# Designing a minibinder for an Ignisphaera JAB domain-containing protein

The target is a JAB domain-containing protein from Ignisphaera.

Target sequence: MFIGIGKVEEGVYSVEYVNECRNIALEPLSRFVADPQCILDTYRLAEERGKERTTLIHSHPAPPKPSSEDIKGMRLWRVPWIIVNSYSGEYKAWIIHNESLEEVYIEFIQ

Starting binder: MSKRVRVPPDARYDPDEVDDDELFRDFMDFVLSAPGSRISREVRGSSPAEQRAIFAAFKRLLR

The predicted pose of the binder on its target:
Amino acid sequence: MFIGIGKVEEGVYSVEYVNECRNIALEPLSRFVADPQCILDTYRLAEERGKERTTLIHSHPAPPKPSSEDIKGMRLWRVPWIIVNSYSGEYKAWIIHNESLEEVYIEFIQ
Amino acid sequence: MSKRVRVPPDARYDPDEVDDDELFRDFMDFVLSAPGSRISREVRGSSPAEQRAIFAAFKRLLR
Repeated sequence: MFIGIGKVEEGVYSVEYVNECRNIALEPLSRFVADPQCILDTYRLAEERGKERTTLIHSHPAPPKPSSEDIKGMRLWRVPWIIVNSYSGEYKAWIIHNESLEEVYIEFIQ
Repeated sequence: MSKRVRVPPDARYDPDEVDDDELFRDFMDFVLSAPGSRISREVRGSSPAEQRAIFAAFKRLLR
């Protein structure tokens, strides 16, 4: 899992850099459990540098939609989650809005 | 070329608008599901008041 850090302005989450948080599941071949200490440390360091939390980037060998485990994490880490199909590279962004999963769009700027 | 995610204004998260007890429960459940994490050990060794203090520090980082 990668933690996106950058700038948030008027509902636009712009990623400037990422930090990796490794899988710490007891069964890492079948489960993904992000290290909550790693996420917290990434957020503290971003605050110290005057940067903001923007996104979480997670991949799995499945369609680019949050799993039930991903949804549990999204309730706590309420930034846009970018889910990547690790086979195809297809990706989509998601949020929790009114306690419901909602797709949001990734934009390219010049 | 850079990438960014646009979120509708009415969908922006405000942690102060969420039920604190529900968020605290979600925080505790997530942290305790990761027993190999340093924060899980800290929480397990803490009083309820200390757990609420750890949660408050976490909530501040969400703003």

All structures and binding outcomes here are computer predictions, not measurements.

## The helices and nearby loops

Problem 1. Binder Val31, in the first helix, grazes target Pro36; binder Arg38, in the second, touches target Gln37 and salt-bridges Asp41. Tell me whether V31P+R38Y gains or loses predicted affinity.

Solution. It loses heavily, and no reliable pose emerges. Proline may distort the helix, and tyrosine cannot supply the salt bridge.

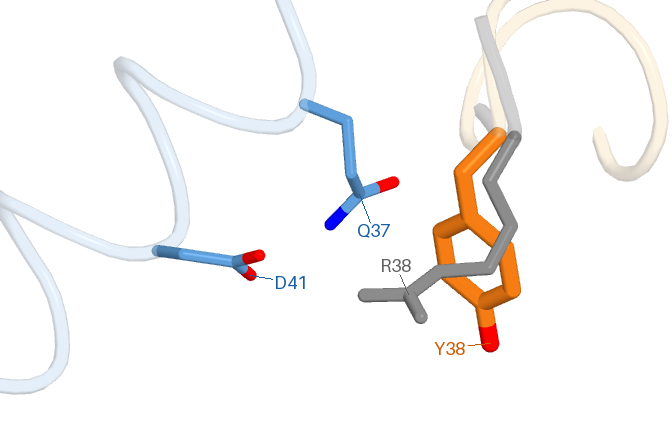
R38Y overlaid on the earlier pose near target Gln37 and Asp41, with the old side chain gray, the new orange and the target blue. Dashes in these pictures mark polar contacts in a single prediction; the description keeps to bonds found in a majority of the models.

Problem 2. Binder loop residue Asp10 brushes target His97; Phe30, in the first helix, rests against target Pro36, Gly73, Leu76 and Trp77. Would you call D10T+F30G a gain or a loss?

Solution. Seemingly a large predicted loss, with placement uncertain. Glycine may both empty the contact and loosen the helix.

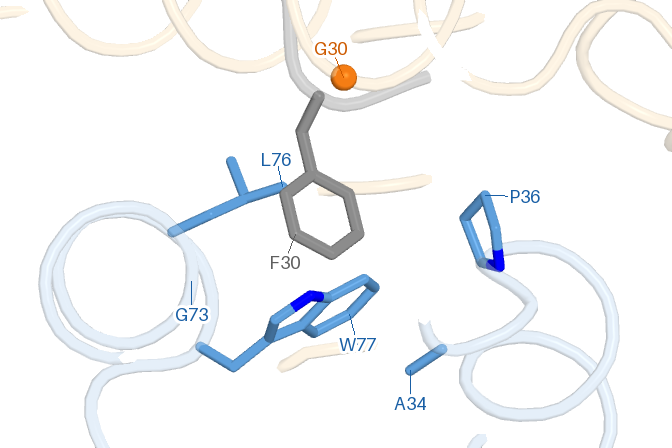
F30G overlaid on the earlier pose near target Pro36, Leu76 and Trp77.

Problem 3. In the binder's third helix, Leu61 touches target Tyr43 and Arg44, Leu62 touches target Trp77, and both backbones hydrogen-bond to target Arg53. Does L61F+L62V disrupt association?

Solution. No, predicted association is about the same. Phe61 adds target Leu40 and Glu47, but Val62 drops its hydrogen bond and binder Phe58 loses target Leu76 and Trp77. These shifts may cancel.

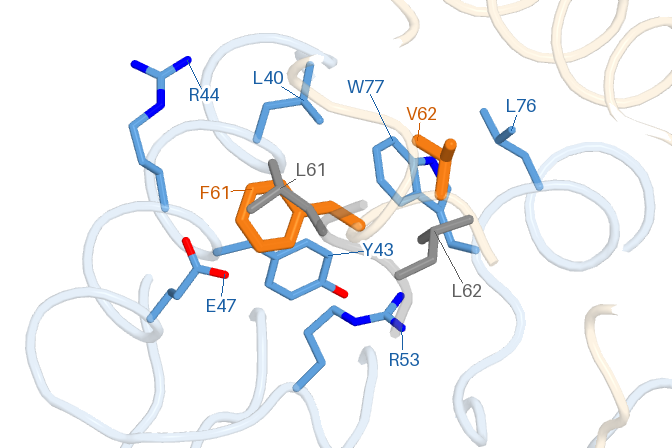
L61F+L62V near target Tyr43, Arg44 and Trp77.

Problem 4. Binder Leu62 touches target Trp77; its backbone and that of terminal Arg63 bond to target Arg53. Does L62A+R63K gain or lose affinity?

Solution. Neither; predicted affinity hardly changes. Those contacts survive, suggesting that backbone matters more than side chain here.

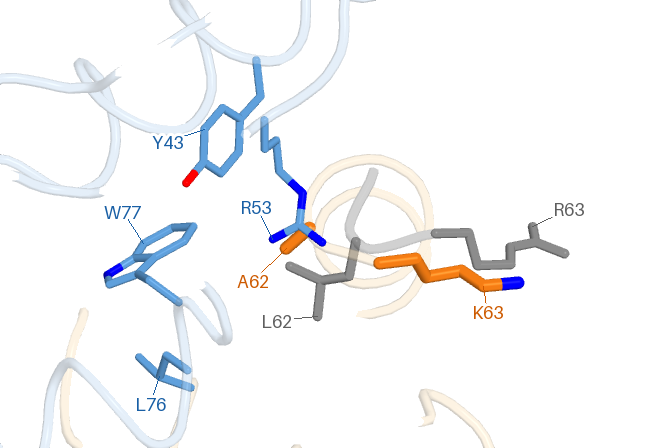
L62A+R63K near target Arg53 and Trp77.

## The amino terminus and first helix

Problem 5. Binder Met1 lies against target Phe108, and binder loop residue Tyr13 against target Arg78. Is M1Q+Y13F a gain or a loss, in your view?

Solution. A predicted gain, making this the best design so far. Gln1 only skims target Ile109, Phe13 keeps Arg78, and binder Val31 settles onto target Pro36. The contacts offer no clear explanation.

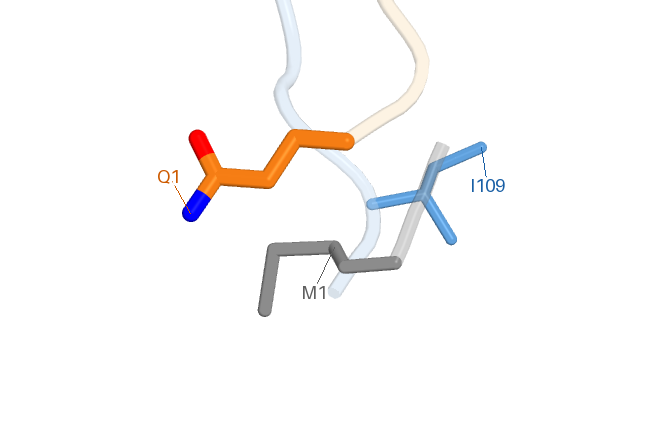
M1Q near target Ile109, with the old binder overlaid on the new pose.

Problem 6. In the binder's first helix, Leu23 grazes target Arg75 and Leu76, and Val31 meets target Pro36. Does L23I+V31T disrupt association?

Solution. Yes, severely, in the prediction. Ile23 brushes only Leu76, and Thr31 scarcely reaches Pro36. Polar threonine may suit that nonpolar contact poorly, though such small shifts hardly explain the drop.

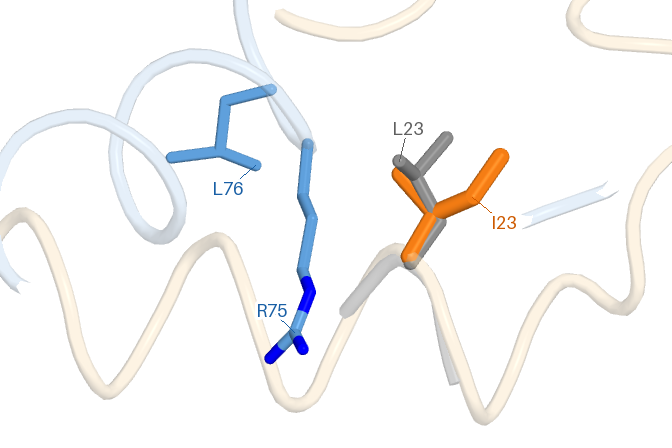
L23I near target Arg75 and Leu76.

Problem 7. Along that helix, binder Leu23 grazes target Arg75 and Leu76, Asp26 touches Leu76, and Phe30 covers Pro36, Gly73, Leu76 and Trp77. Tell me whether L23Y+D26L+F30Q gains or loses affinity.

Solution. It gains predicted affinity and is carried forward. Tyr23 rests on target Leu76 and hydrogen-bonds to its backbone, Leu26 meets target Arg75, and Gln30 meets target Lys72 and Leu76. The new bond and the removal of a charge beside leucine may both help, but no edit is isolated.

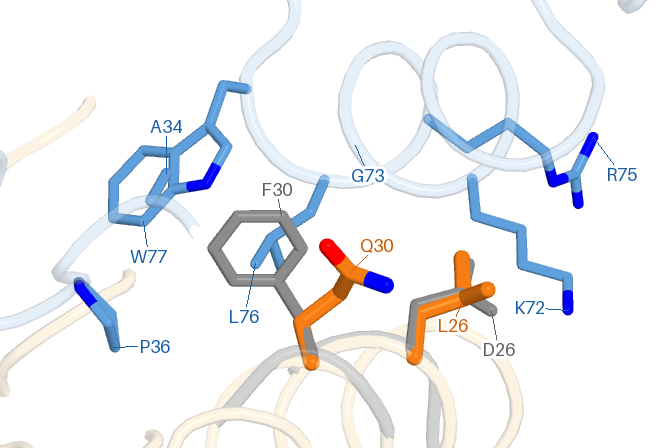
D26L+F30Q near target Lys72, Arg75 and Leu76.

Problem 8. Binder strand residue Ser2 pairs backbones with target Ile109; Glu22, in the first helix, salt-bridges target Arg75. Would you judge S2L+E22D a gain or a loss?

Solution. Seemingly a wash for predicted binding. Leu2 keeps the pairing, while the shorter Asp22 has no steady partner, so that salt bridge appears dispensable.

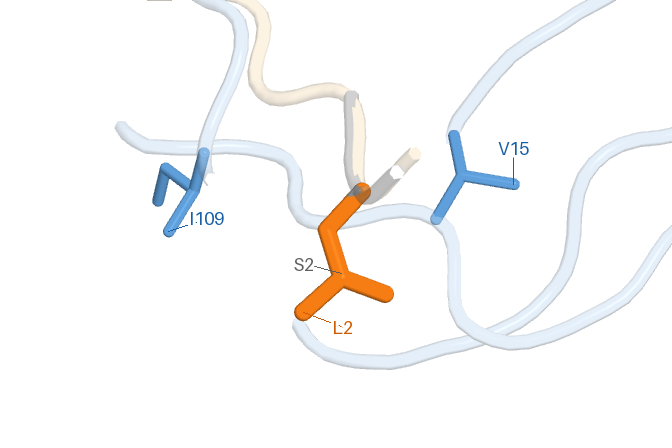
S2L near target Val15 and Ile109.

Problem 9. Binder Phe13 touches target Arg78, Leu26 touches target Arg75, and loop residue Ala34 touches target Pro36. Does F13H+L26F+A34G disrupt association?

Solution. Yes, predicted association falls sharply, leaving no trustworthy pose. Added polarity at 13, bulk at 26 or flexibility at 34 could be responsible.

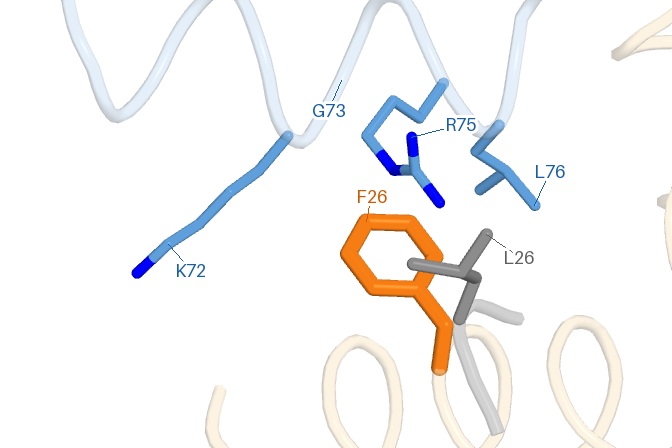
L26F overlaid on the earlier pose near target Arg75 and Leu76.

## The strand and the loops

Problem 10. Binder strand residue Arg4 lies across target Val12, Ser14 and Ile109 and salt-bridges Glu107; binder Val7, just beyond, touches target Tyr13 and Ile95. Does R4V+V7E gain or lose affinity?

Solution. It loses much predicted affinity. Backbone pairing persists, but Val4 lacks the salt bridge, and Glu7 hydrogen-bonds to Tyr13 while leaving Ile95. A charge probably suits that hydrophobic spot poorly.

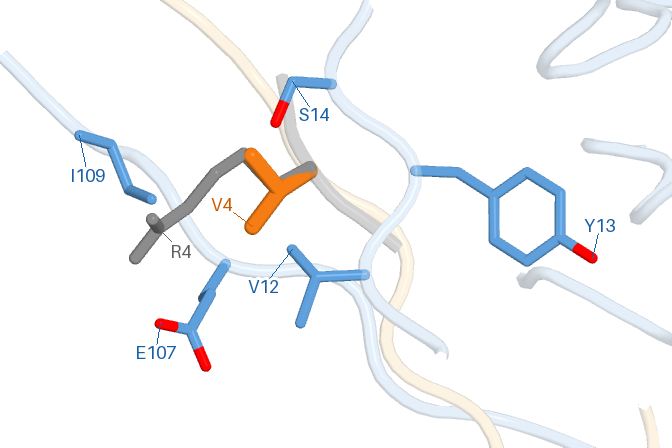
R4V near target Val12, Ser14 and Glu107.

Problem 11. Binder Arg4 salt-bridges target Glu107; binder loop residues Asp10 and Ala11 respectively hydrogen-bond to and touch target His97. Is R4Y+D10E+A11S a gain or a loss?

Solution. A large predicted loss. Tyr4 hydrogen-bonds to Glu107, and Ser11 and the Glu10 backbone to His97. Salt bridges vanish from position 4 and from binder Arg12 to target Glu52; neutral bonds may be poor substitutes.

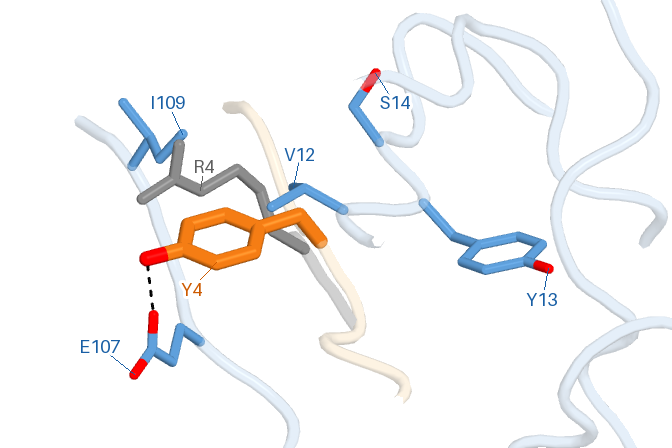
R4Y near target Glu107 and Ile109.

Problem 12. Binder strand residue Val5 nestles among target Pro80, Ile82, Ala93 and Val104. Binder Gln30 touches target Lys72 and Leu76, and loop residue Ser37 hydrogen-bonds to target Asp35 and Gln37. Does V5I+Q30F+S37T disrupt association?

Solution. Yes, predicted association weakens. Ile5 trades Ala93 for target Thr55 and Ile106, and Phe30 reaches target Pro36 and Trp77. Thr37 loses both hydrogen bonds, which may outweigh the added packing.

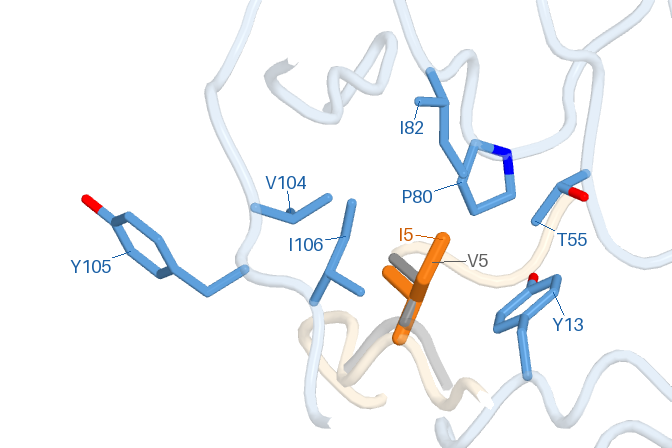
V5I near target Thr55, Ile82 and Ile106.

Problem 13. Binder Val5 occupies that hydrophobic pocket, Phe13 touches target Arg78, and Leu26 touches target Arg75. Tell me whether V5I+F13Y+L26D gains or loses affinity.

Solution. It loses predicted affinity badly, with no dependable pose. Two edits undo parts of earlier gains, which may matter, but isoleucine could also crowd the pocket.

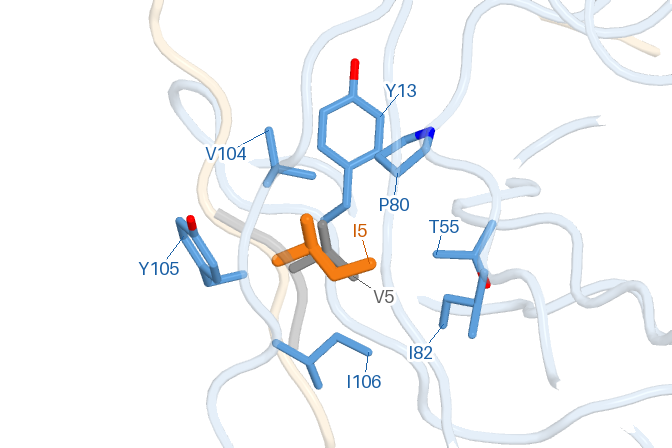
V5I near target Pro80, Ile82 and Val104.

Problem 14. Binder strand residue Lys3 pairs backbones with target Val15 and touches Phe108; binder Leu26 touches target Arg75. Would you call K3P+L26V a gain or a loss?

Solution. A predicted gain, and the new best design so far. Pro3 keeps the pairing and packs against Val15, Ile82 and Phe108 of the target, while Val26 adds target Leu76. Compact nonpolar side chains plausibly fit both patches better.

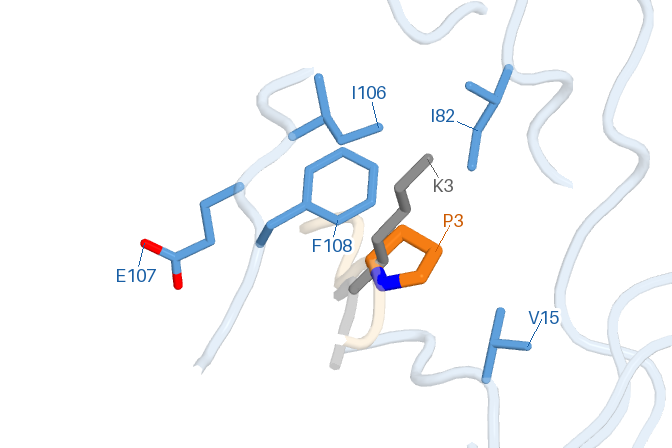
K3P near target Val15, Ile82 and Phe108.

Problem 15. Binder Gln1 skims target Phe108, Ile109 and Gln110; binder Asp10 grazes target His97, and Ala11 rests on it. Does Q1I+D10V+A11G disrupt association?

Solution. Yes, greatly, and the predicted pose becomes unreliable. Changing Asp10 and Ala11 may unsettle their loop; these light contacts explain little.

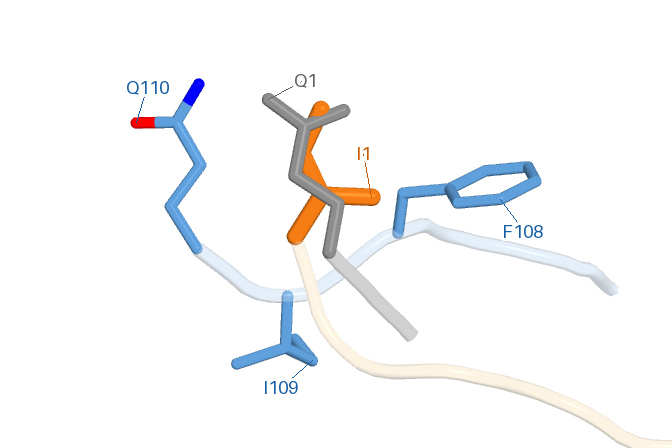
Q1I overlaid on the earlier pose near target Phe108, Ile109 and Gln110.

Problem 16. Binder Pro3 contacts target Val15, Ile82 and Phe108; binder Ser37 bonds to target Asp35 and Gln37. Does P3L+S37T gain or lose affinity?

Solution. It loses predicted affinity. Leu3 adds target Ile106, which binder Val5 relinquishes, and Thr37 again lacks both hydrogen bonds. Threonine's extra methyl may misalign its hydroxyl, though it is never tested alone.

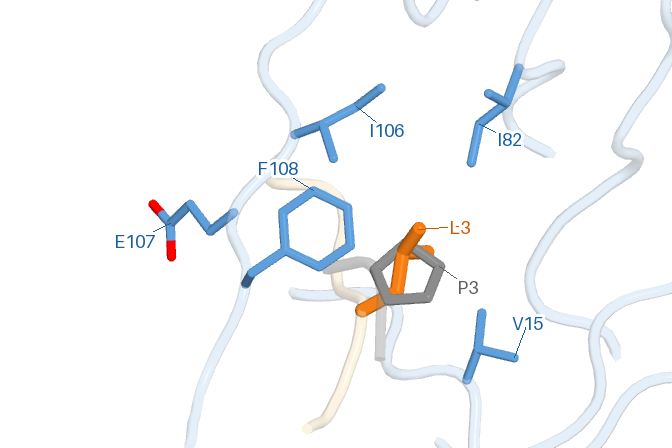
P3L near target Ile82, Ile106 and Phe108.

Problem 17. Binder strand residue Arg6 touches and pairs backbones with target Tyr105; binder Ala34 meets target Ile24 and Pro36. Is R6N+A34I a gain or a loss, in your view?

Solution. Seemingly a loss in predicted binding. Asn6 keeps Tyr105 and Ile34 adds target Val33, but binder Pro35 leaves target Leu26 and binder Ser37 loses its bond to target Gln37. Bulk at 34 may displace the loop.

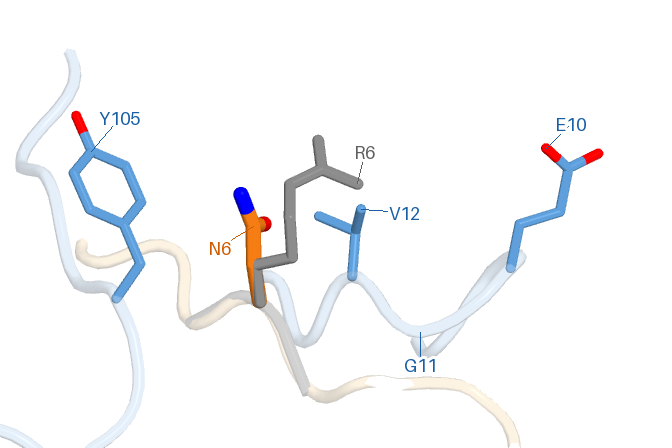
R6N near target Val12 and Tyr105.

Problem 18. Binder Val7 touches target Tyr13 and Ile95, Gln30 touches target Lys72 and Leu76, and first-helix Ser33 grazes target Val33. Does V7F+Q30N+S33E disrupt association?

Solution. Yes, the predicted loss is large and no convincing pose remains. Phenylalanine may overfill the site, or asparagine may fall short of its partners.

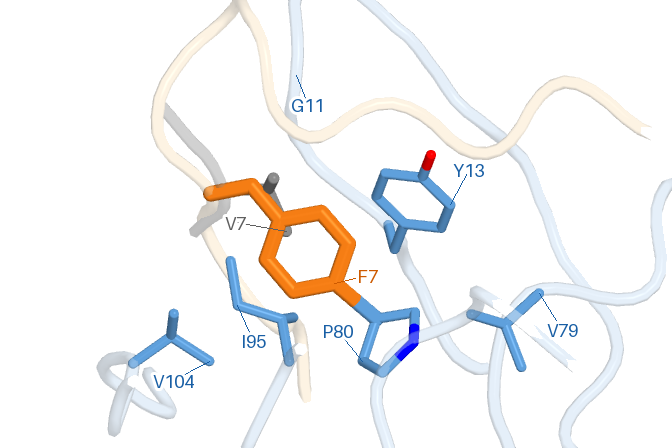
V7F overlaid on the earlier pose near target Tyr13 and Ile95.

## What the target wants

The best design, from trial 14, carries M1Q+K3P+Y13F+L23Y+D26V+F30Q. It has a confidently modelled interface and is predicted to bind far better than the start.

Final binder: QSPRVRVPPDARFDPDEVDDDEYFRVFMDQVLSAPGSRISREVRGSSPAEQRAIFAAFKRLLR

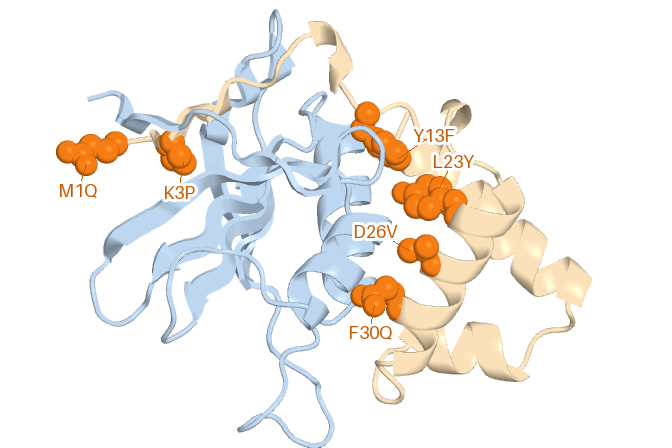
The final complex, with the target pale blue, the binder pale orange and side chains changed from the start as orange spheres.

The predictions favor a binder strand, positions 2 to 6, paired with target backbone around Tyr13 to Val15 and Tyr105 to Ile109. They prefer compact nonpolar residues at binder positions 3, 5 and 7, and arginine at 4, although its salt bridge is absent from the final model.

Around target Leu76, they favor binder Tyr23 for its hydrogen bond, a small hydrophobe at 26 and glutamine at 30, with Phe13 against target Arg78. Near target Asp35 to Asp41, they favor small binder Ala34, hydrogen-bonding Ser37 and positive Arg38. Binder Phe58 and Leu61 cover target Leu40, while positions 2, 22 and 61 to 63 tolerated the changes tried.

Since edits always came in groups, the cautions are inferences: avoid proline or glycine at binder positions 30 and 31 as tried here (Gly30, Pro31), charge or bulk at 7, threonine at 37, and changes to the loop at 10 and 11.